# Designing a minibinder for a phage tail assembly protein

The target is a tail assembly protein from unclassified Caudoviricetes, possibly a single domain of it.

Target sequence: MATYSLSDIRDAAAKRYQGLEITNGDDKFIFQNLLQLPATQRREADKILNSADDAADTDSQIELVKNLLKAVEKNGRGQELLDLLEDSPANLMEVFHAWMEATQPGEA

Starting binder: MLTEKEVKEKVEKLKKEAKEKEKANPEDIFSLIKRVAELKEQVDDPEIQFTLAFGILQIAKYLLKGLQ

The predicted pose of the binder on its target:
């Protein structure tokens, strides 16, 4: 018989399905793993991702990435982080790459 | 060196694989995402890197469909 505490289950899920934390001084921005999103945020992210095939040009694709990062940010503070990036596509792409890397399961 | 055309062809193939693995398990989808991320590390062209990153988004939508 295996016995797990609720804390053990949360710890195992947090390690397997990690998010990305970005800090700026005392501010923390947490971009959640797609598999850890609460239902409301998960439905919003799904809507954004389903529109991805309709984003034919770079500007539309950049806008979709911004919207997705806002949808997965845990505390509704995603726009604050985007504002700190000063509309730099390079900075946005670094955040996006870091989020994708952090949310990949099972590093070998 | 990978061209933009070669990158788009590889991404489309991986998107097809992700669609076929929809409803499987999320680790299969994450494995496809990792393969695209490895291609991204092999290129220096920012437009190609963005194409690969956006391809990762297109594959990632199947993570959510697997949860439905």
């Amino acid at each position: 018989m295996a016995t797990y505490s609720l804390s053990d289950i949360r710890d195992a899920a947090a390690k397997r399905y990690q998010g990305l934390e970005i800090t700026n001084g005392d501010d923390k921005f947490i971009f959640q793993n797609l598999l850890q999103l609460p239902a409301t945020q998960r439905r919003e992210a799904d809507k954004i991702l389903n529109s991805a095939d309709d984003a034919a040009d770079t500007d539309s694709q950049i806008e979709l990435v911004k919207n997705l990062l806002k949808a997965v940010e845990k505390n509704g503070r995603g726009q604050e982080l985007l504002d700190l990036l000063e509309d730099s596509p390079a900075n946005l792409m670094e955040v996006f790459h870091a989020w994708m890397e952090a949310t990949q399961p099972g590093e070998a | 060196m990978l061209t933009e055309k070669e990158v788009k062809e590889k991404v489309e193939k991986l998107k097809k694989e992700a669609k076929e693995k929809e409803k499987a398990n999320p680790e299969d989808i994450f494995s496809l995402i990792k393969r695209v991320a490895e291609l991204k590390e092999q290129v220096d062209d920012p437009e190609i890197q963005f194409t690969l990153a956006f391809g990762i988004l297109q594959i990632a939508k199947y993570l959510l469909k697997g949860l439905q």

All structures and binding outcomes here come from computer prediction, not from experiment.

## Binder helices 2 and 3

Binder L57 packs against target L49, L64, L68 and F96, and binder L67 against target L35. What follows from changing L to K at position 57 and L to Y at position 67?

Prediction: Computed binding goes down, and the mutant has no reliable pose. Burying lysine's charge among hydrophobic residues is a plausible cause, though the tyrosine may contribute.

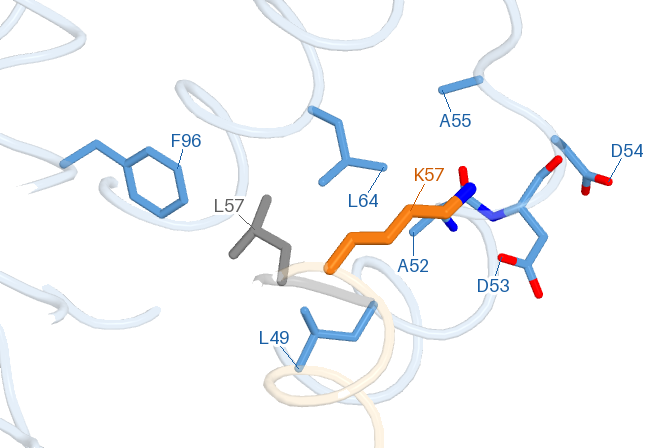
L to K at position 57, overlaid on the parent's pose near target L49, L64 and F96, with the old side chain gray, the new one orange and target residues blue. In every panel, a dashed line is a polar contact in that particular model; only those that persist from model to model count as bonds in the text.

Binder E27 makes no lasting contact with the target. Does changing E to H at position 27 matter?

Prediction: Predicted affinity stays about level, so the parent sequence is kept. Histidine finds no steady partner either.

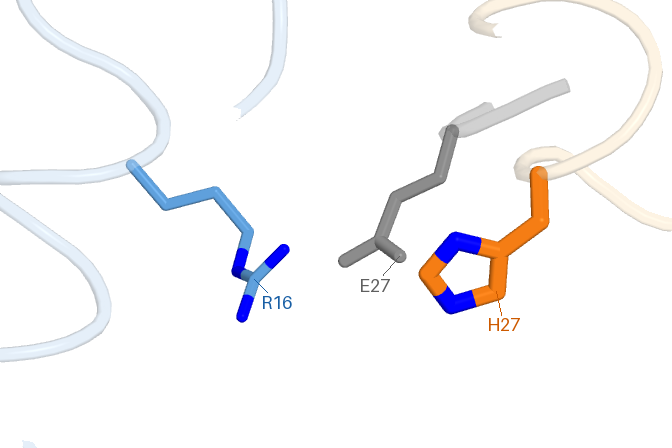
E to H at position 27, with target R16.

Binder F30 rests on target L35 and P105. How does F to M at position 30 fare?

Prediction: The modelled interaction is essentially unchanged, and F30 stays. Methionine keeps only the P105 contact, apparently enough at this stage.

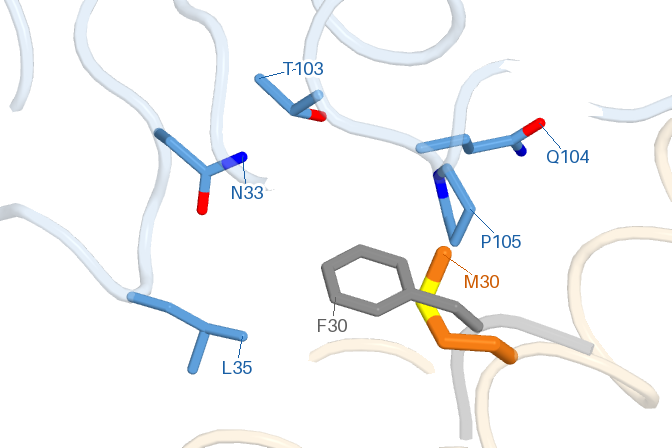
F to M at position 30, with target L35 and P105.

Binder L57 sits against target L49, L64, L68 and F96, while binder L63 only grazes target L34 and L35. What about L to A at position 57 with L to I at position 63?

Prediction: Predicted affinity increases, and this mutant becomes the parent sequence. A57 makes only light contact, but I63 packs against target L34 and L35. Binder E27 now reaches target Y17 and P105, and binder F30 reaches target T103. The binder may be settling differently, though neither change can be credited alone.

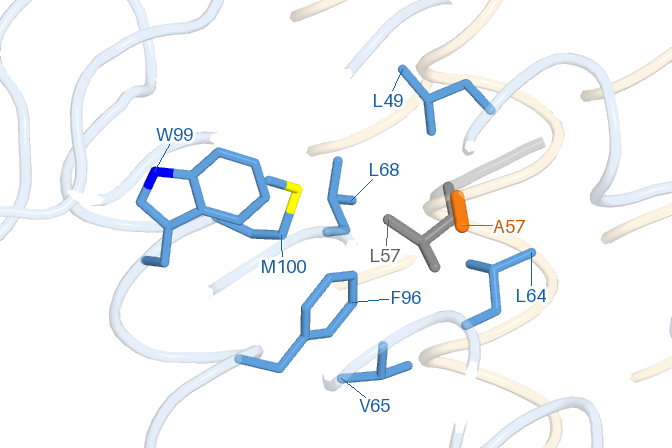
L to A at position 57, with target L49, L64, L68 and F96.

## Along the target's helices

Binder K34 lies against target Q104, and binder Q49 brushes target M93 and H97. What happens with K to H at position 34 and Q to L at position 49?

Prediction: The pair is expected to reduce affinity and is dropped. H34 hydrogen-bonds to target Q104, and L49 has a backbone hydrogen bond with target H97. However, binder F30 loses its backbone bond to Q104, which may outweigh these gains.

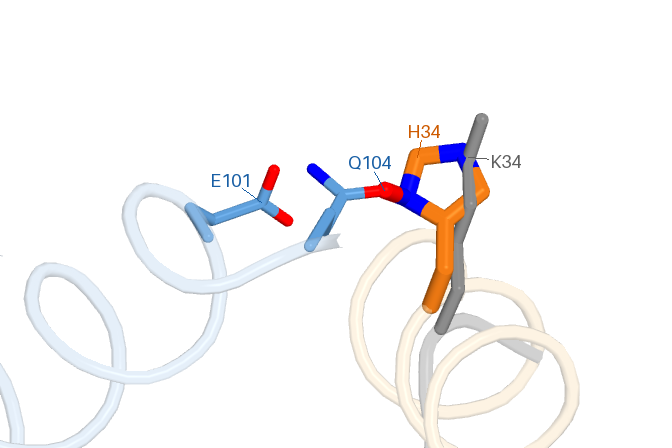
K to H at position 34, with target E101 and Q104.

Binder A53, in helix 3, contacts target M93 and F96. What is the effect of A to P at position 53?

Prediction: Computed binding holds roughly steady, and alanine is retained. Proline keeps the same partners, so its compact ring seems to fit, despite its tendency to disturb helices.

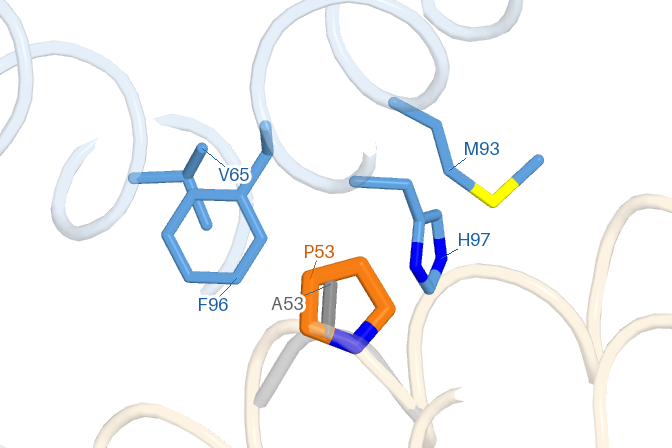
A to P at position 53, with target M93 and F96.

Binder F50 nestles among target T58, I62, P89 and M93, and binder I63 meets target L34 and L35. How does the design respond to F to K at position 50 and I to V at position 63?

Prediction: The modelled interaction gets much weaker, with no dependable pose. Lysine brings charge into a largely nonpolar pocket, probably the greater harm, although valine also removes some packing surface.

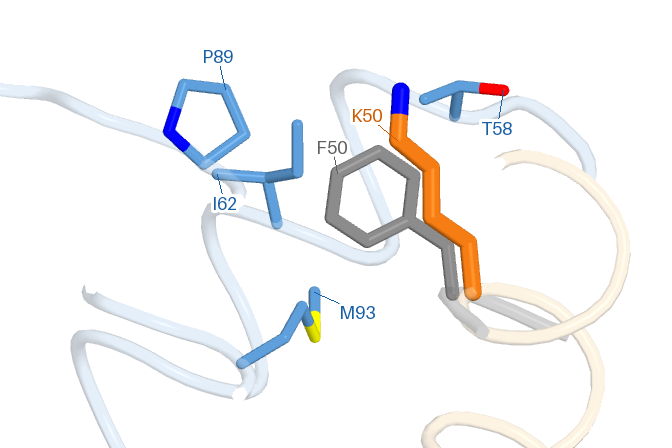
F to K at position 50, with target T58, I62, P89 and M93.

Binder A37, in helix 2, has no steady partner. What does A to M at position 37 do?

Prediction: Computed binding goes up, and the change is carried forward. Methionine reaches target M100, E101 and Q104. Its long, flexible side chain likely fills a gap that alanine cannot span.

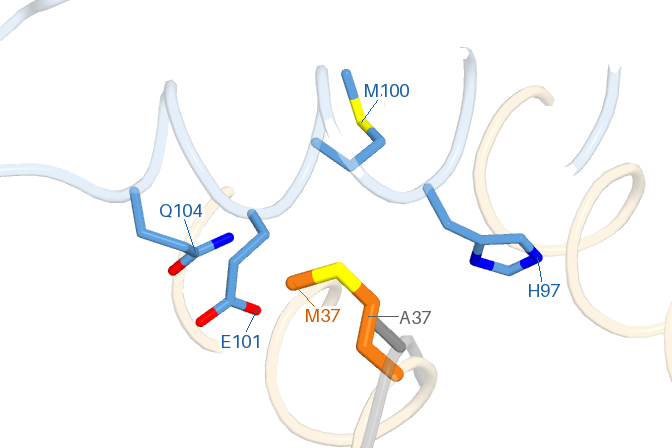
A to M at position 37, with target M100, E101 and Q104.

Binder E27 now forms a salt bridge with target R16, hydrogen-bonds to Y17 and touches P105. Binder A57 skims target L49, L64 and F96. What comes of E to K at position 27 and A to D at position 57?

Prediction: Predicted affinity decreases sharply, and no trustworthy pose emerges. Either change could be responsible: lysine would face a like charge on R16, and aspartate would put charge against a hydrophobic patch.

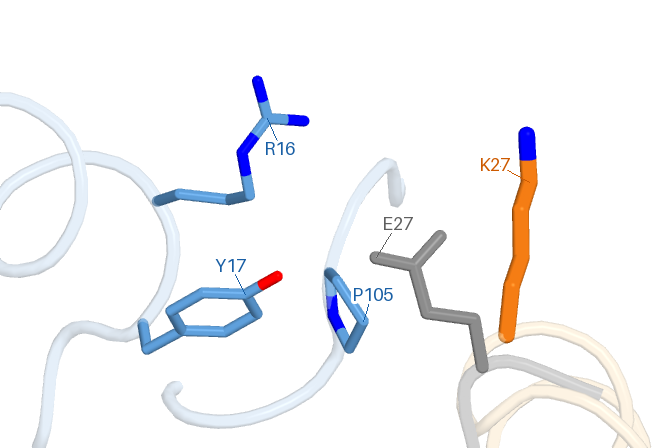
E to K at position 27, with target R16, Y17 and P105.

Binder F54 leans on target A52, A55 and Q61. How does F to V at position 54 compare?

Prediction: The modelled interaction gets much stronger, giving a new parent sequence. Valine packs only against Q61, but binder F50 gains contact with target Q61, I62 and V65. Removing the bulky ring probably lets F50 seat more fully, outweighing contacts lost elsewhere.

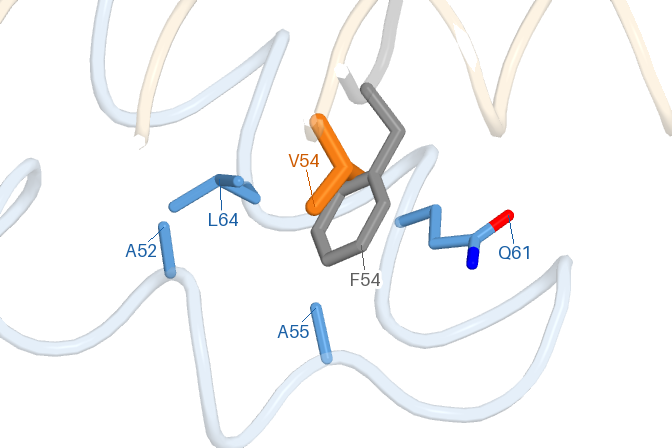
F to V at position 54, with target A52, A55 and Q61.

## Beside target R16, Y17 and P105

Binder E27 engages target R16, Y17 and P105, while binder S31 has no regular contact. What results from E to D at position 27 and S to N at position 31?

Prediction: These changes are expected to enhance affinity, and both join the parent sequence. D27 preserves the salt bridge and hydrogen bond, N31 just reaches target Q104, and binder F30 gains packing on target Y17. The shorter acid may draw this region closer, but its effect cannot be separated from the asparagine's.

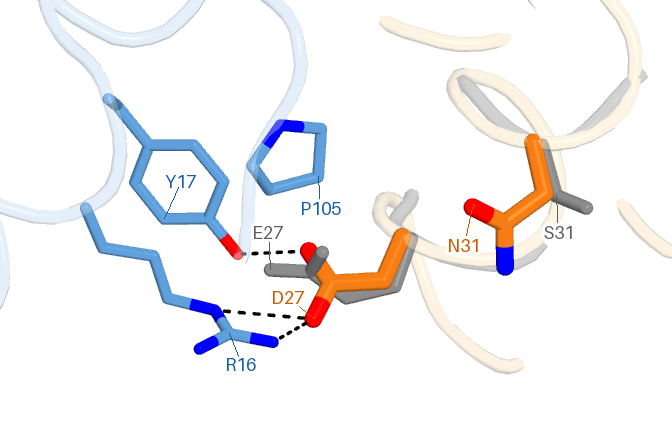
E to D at position 27 and S to N at position 31, with target R16, Y17 and P105.

Binder D27 pairs with target R16, hydrogen-bonds to Y17 and packs on Y17 and P105. What if D changes to A at position 27?

Prediction: Computed binding goes down, so D27 remains. Alanine retains only a faint touch on P105, suggesting that the acid's interactions now matter.

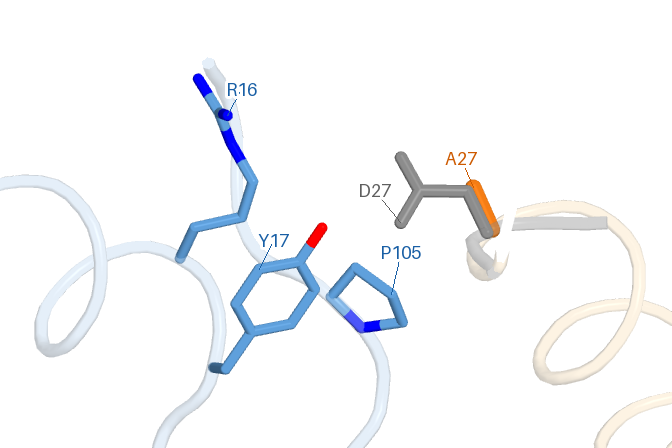
D to A at position 27, with target R16, Y17 and P105.

Binder F30 contacts target Y17, L35, T103 and P105, with a backbone hydrogen bond to Q104. Where does F to I at position 30 lead?

Prediction: Predicted affinity decreases greatly. Isoleucine keeps only P105, and binder D27 loses its hydrogen bond to target Y17. A short, branched side chain seems unable to cover the ring's footprint.

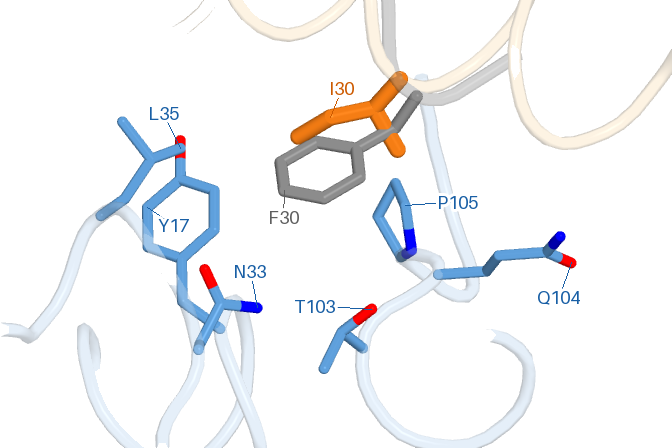
F to I at position 30, with target Y17, L35, T103 and P105.

With binder F30 still spanning those target residues, what about F to L at position 30?

Prediction: The modelled interaction gets weaker, though less so than with isoleucine. Leucine reaches Y17 and P105 but misses L35, T103 and the Q104 bond. Methionine's earlier neutral result may reflect the fewer partners F30 then had to lose.

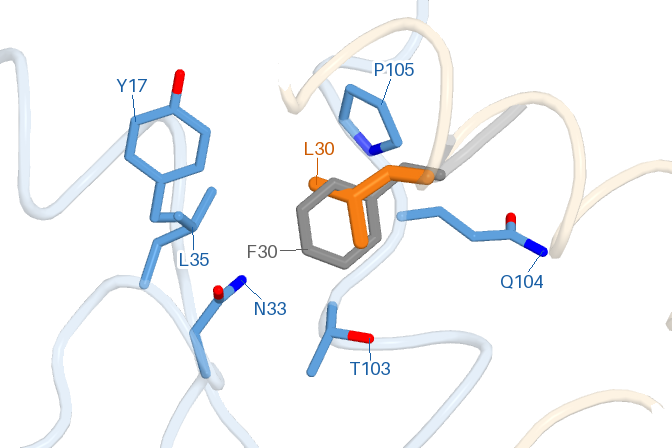
F to L at position 30, with target Y17, L35, T103 and P105.

Binder D27 still holds target R16, Y17 and P105. How does D to M at position 27 turn out?

Prediction: Computed binding goes down steeply. Methionine packs on Y17 and P105 but forms neither polar bond, and binder F30 loses its hold on target Y17 and Q104. Disturbing this neighbor may explain why methionine fares worse than alanine.

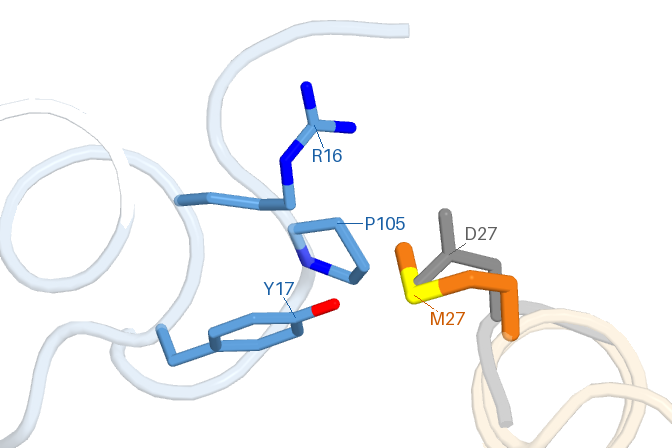
D to M at position 27, with target R16, Y17 and P105.

## Around target F96 and M100

Binder M37 covers target H97, M100 and E101, and binder A53 abuts target M93 and F96. What follows from M to R at position 37 and A to L at position 53?

Prediction: The mutant is expected to reduce affinity severely, and its pose is uncertain. Leucine may overcrowd a site that accepts alanine or proline, or arginine may suit M100 poorly.

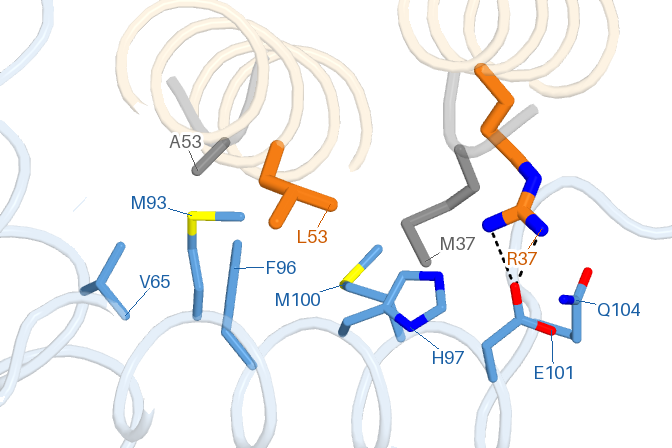
M to R at position 37 and A to L at position 53, with target M93, F96, H97, M100 and E101.

Binder K34 now only grazes target Q104, and binder I56 presses on target F96 and M100. What is the effect of K to R at position 34 and I to P at position 56?

Prediction: Predicted affinity decreases substantially. R34 hydrogen-bonds to Q104, but P56 loses F96, and binder F50 loses target V65 and L92. Proline may distort helix 3 here, although the arginine could share the blame.

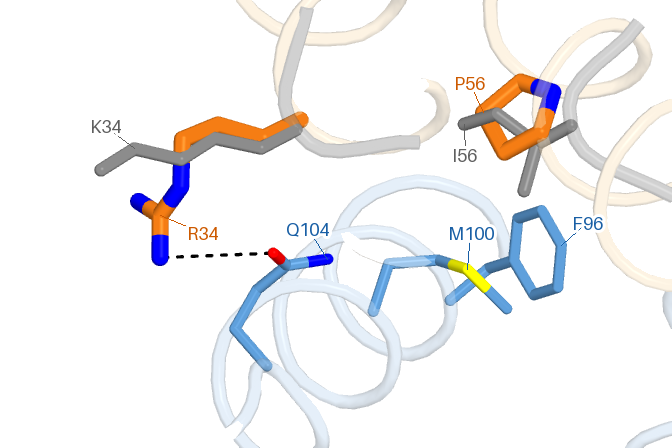
K to R at position 34 and I to P at position 56, with target F96, M100 and Q104.

## What the target asks of a binder

The best design carries D27, N31, M37, V54, A57 and I63. Its modelled interface is confident, and its predicted affinity is far above the starting binder's.

Final binder: MLTEKEVKEKVEKLKKEAKEKEKANPDDIFNLIKRVMELKEQVDDPEIQFTLAVGIAQIAKYILKGLQ

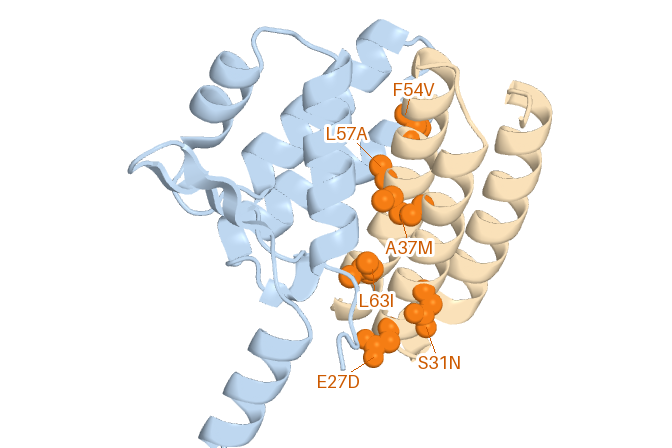
The final complex, with the target pale blue, the binder pale orange and changed side chains as orange spheres.

On binder helix 3, the predictions favor a nonpolar face: F50 in the pocket around target I62, V65 and M93, I56 on target F96 and M100, and I63 and L64 by target L34. The best design keeps positions 53, 54 and 57 small, with valine clearly preferred over phenylalanine at 54.

On helix 2, they favor an acid at 27 for target R16 and Y17, an aromatic ring at 30 between target Y17, L35 and P105, and methionine at 37 reaching target M100.

They argue against nonpolar replacements for D27 and against leucine or isoleucine at 30. Less certainly, since these changes come in pairs, they discourage charge at 37, 50 or 57, bulk at 53 and proline at 56.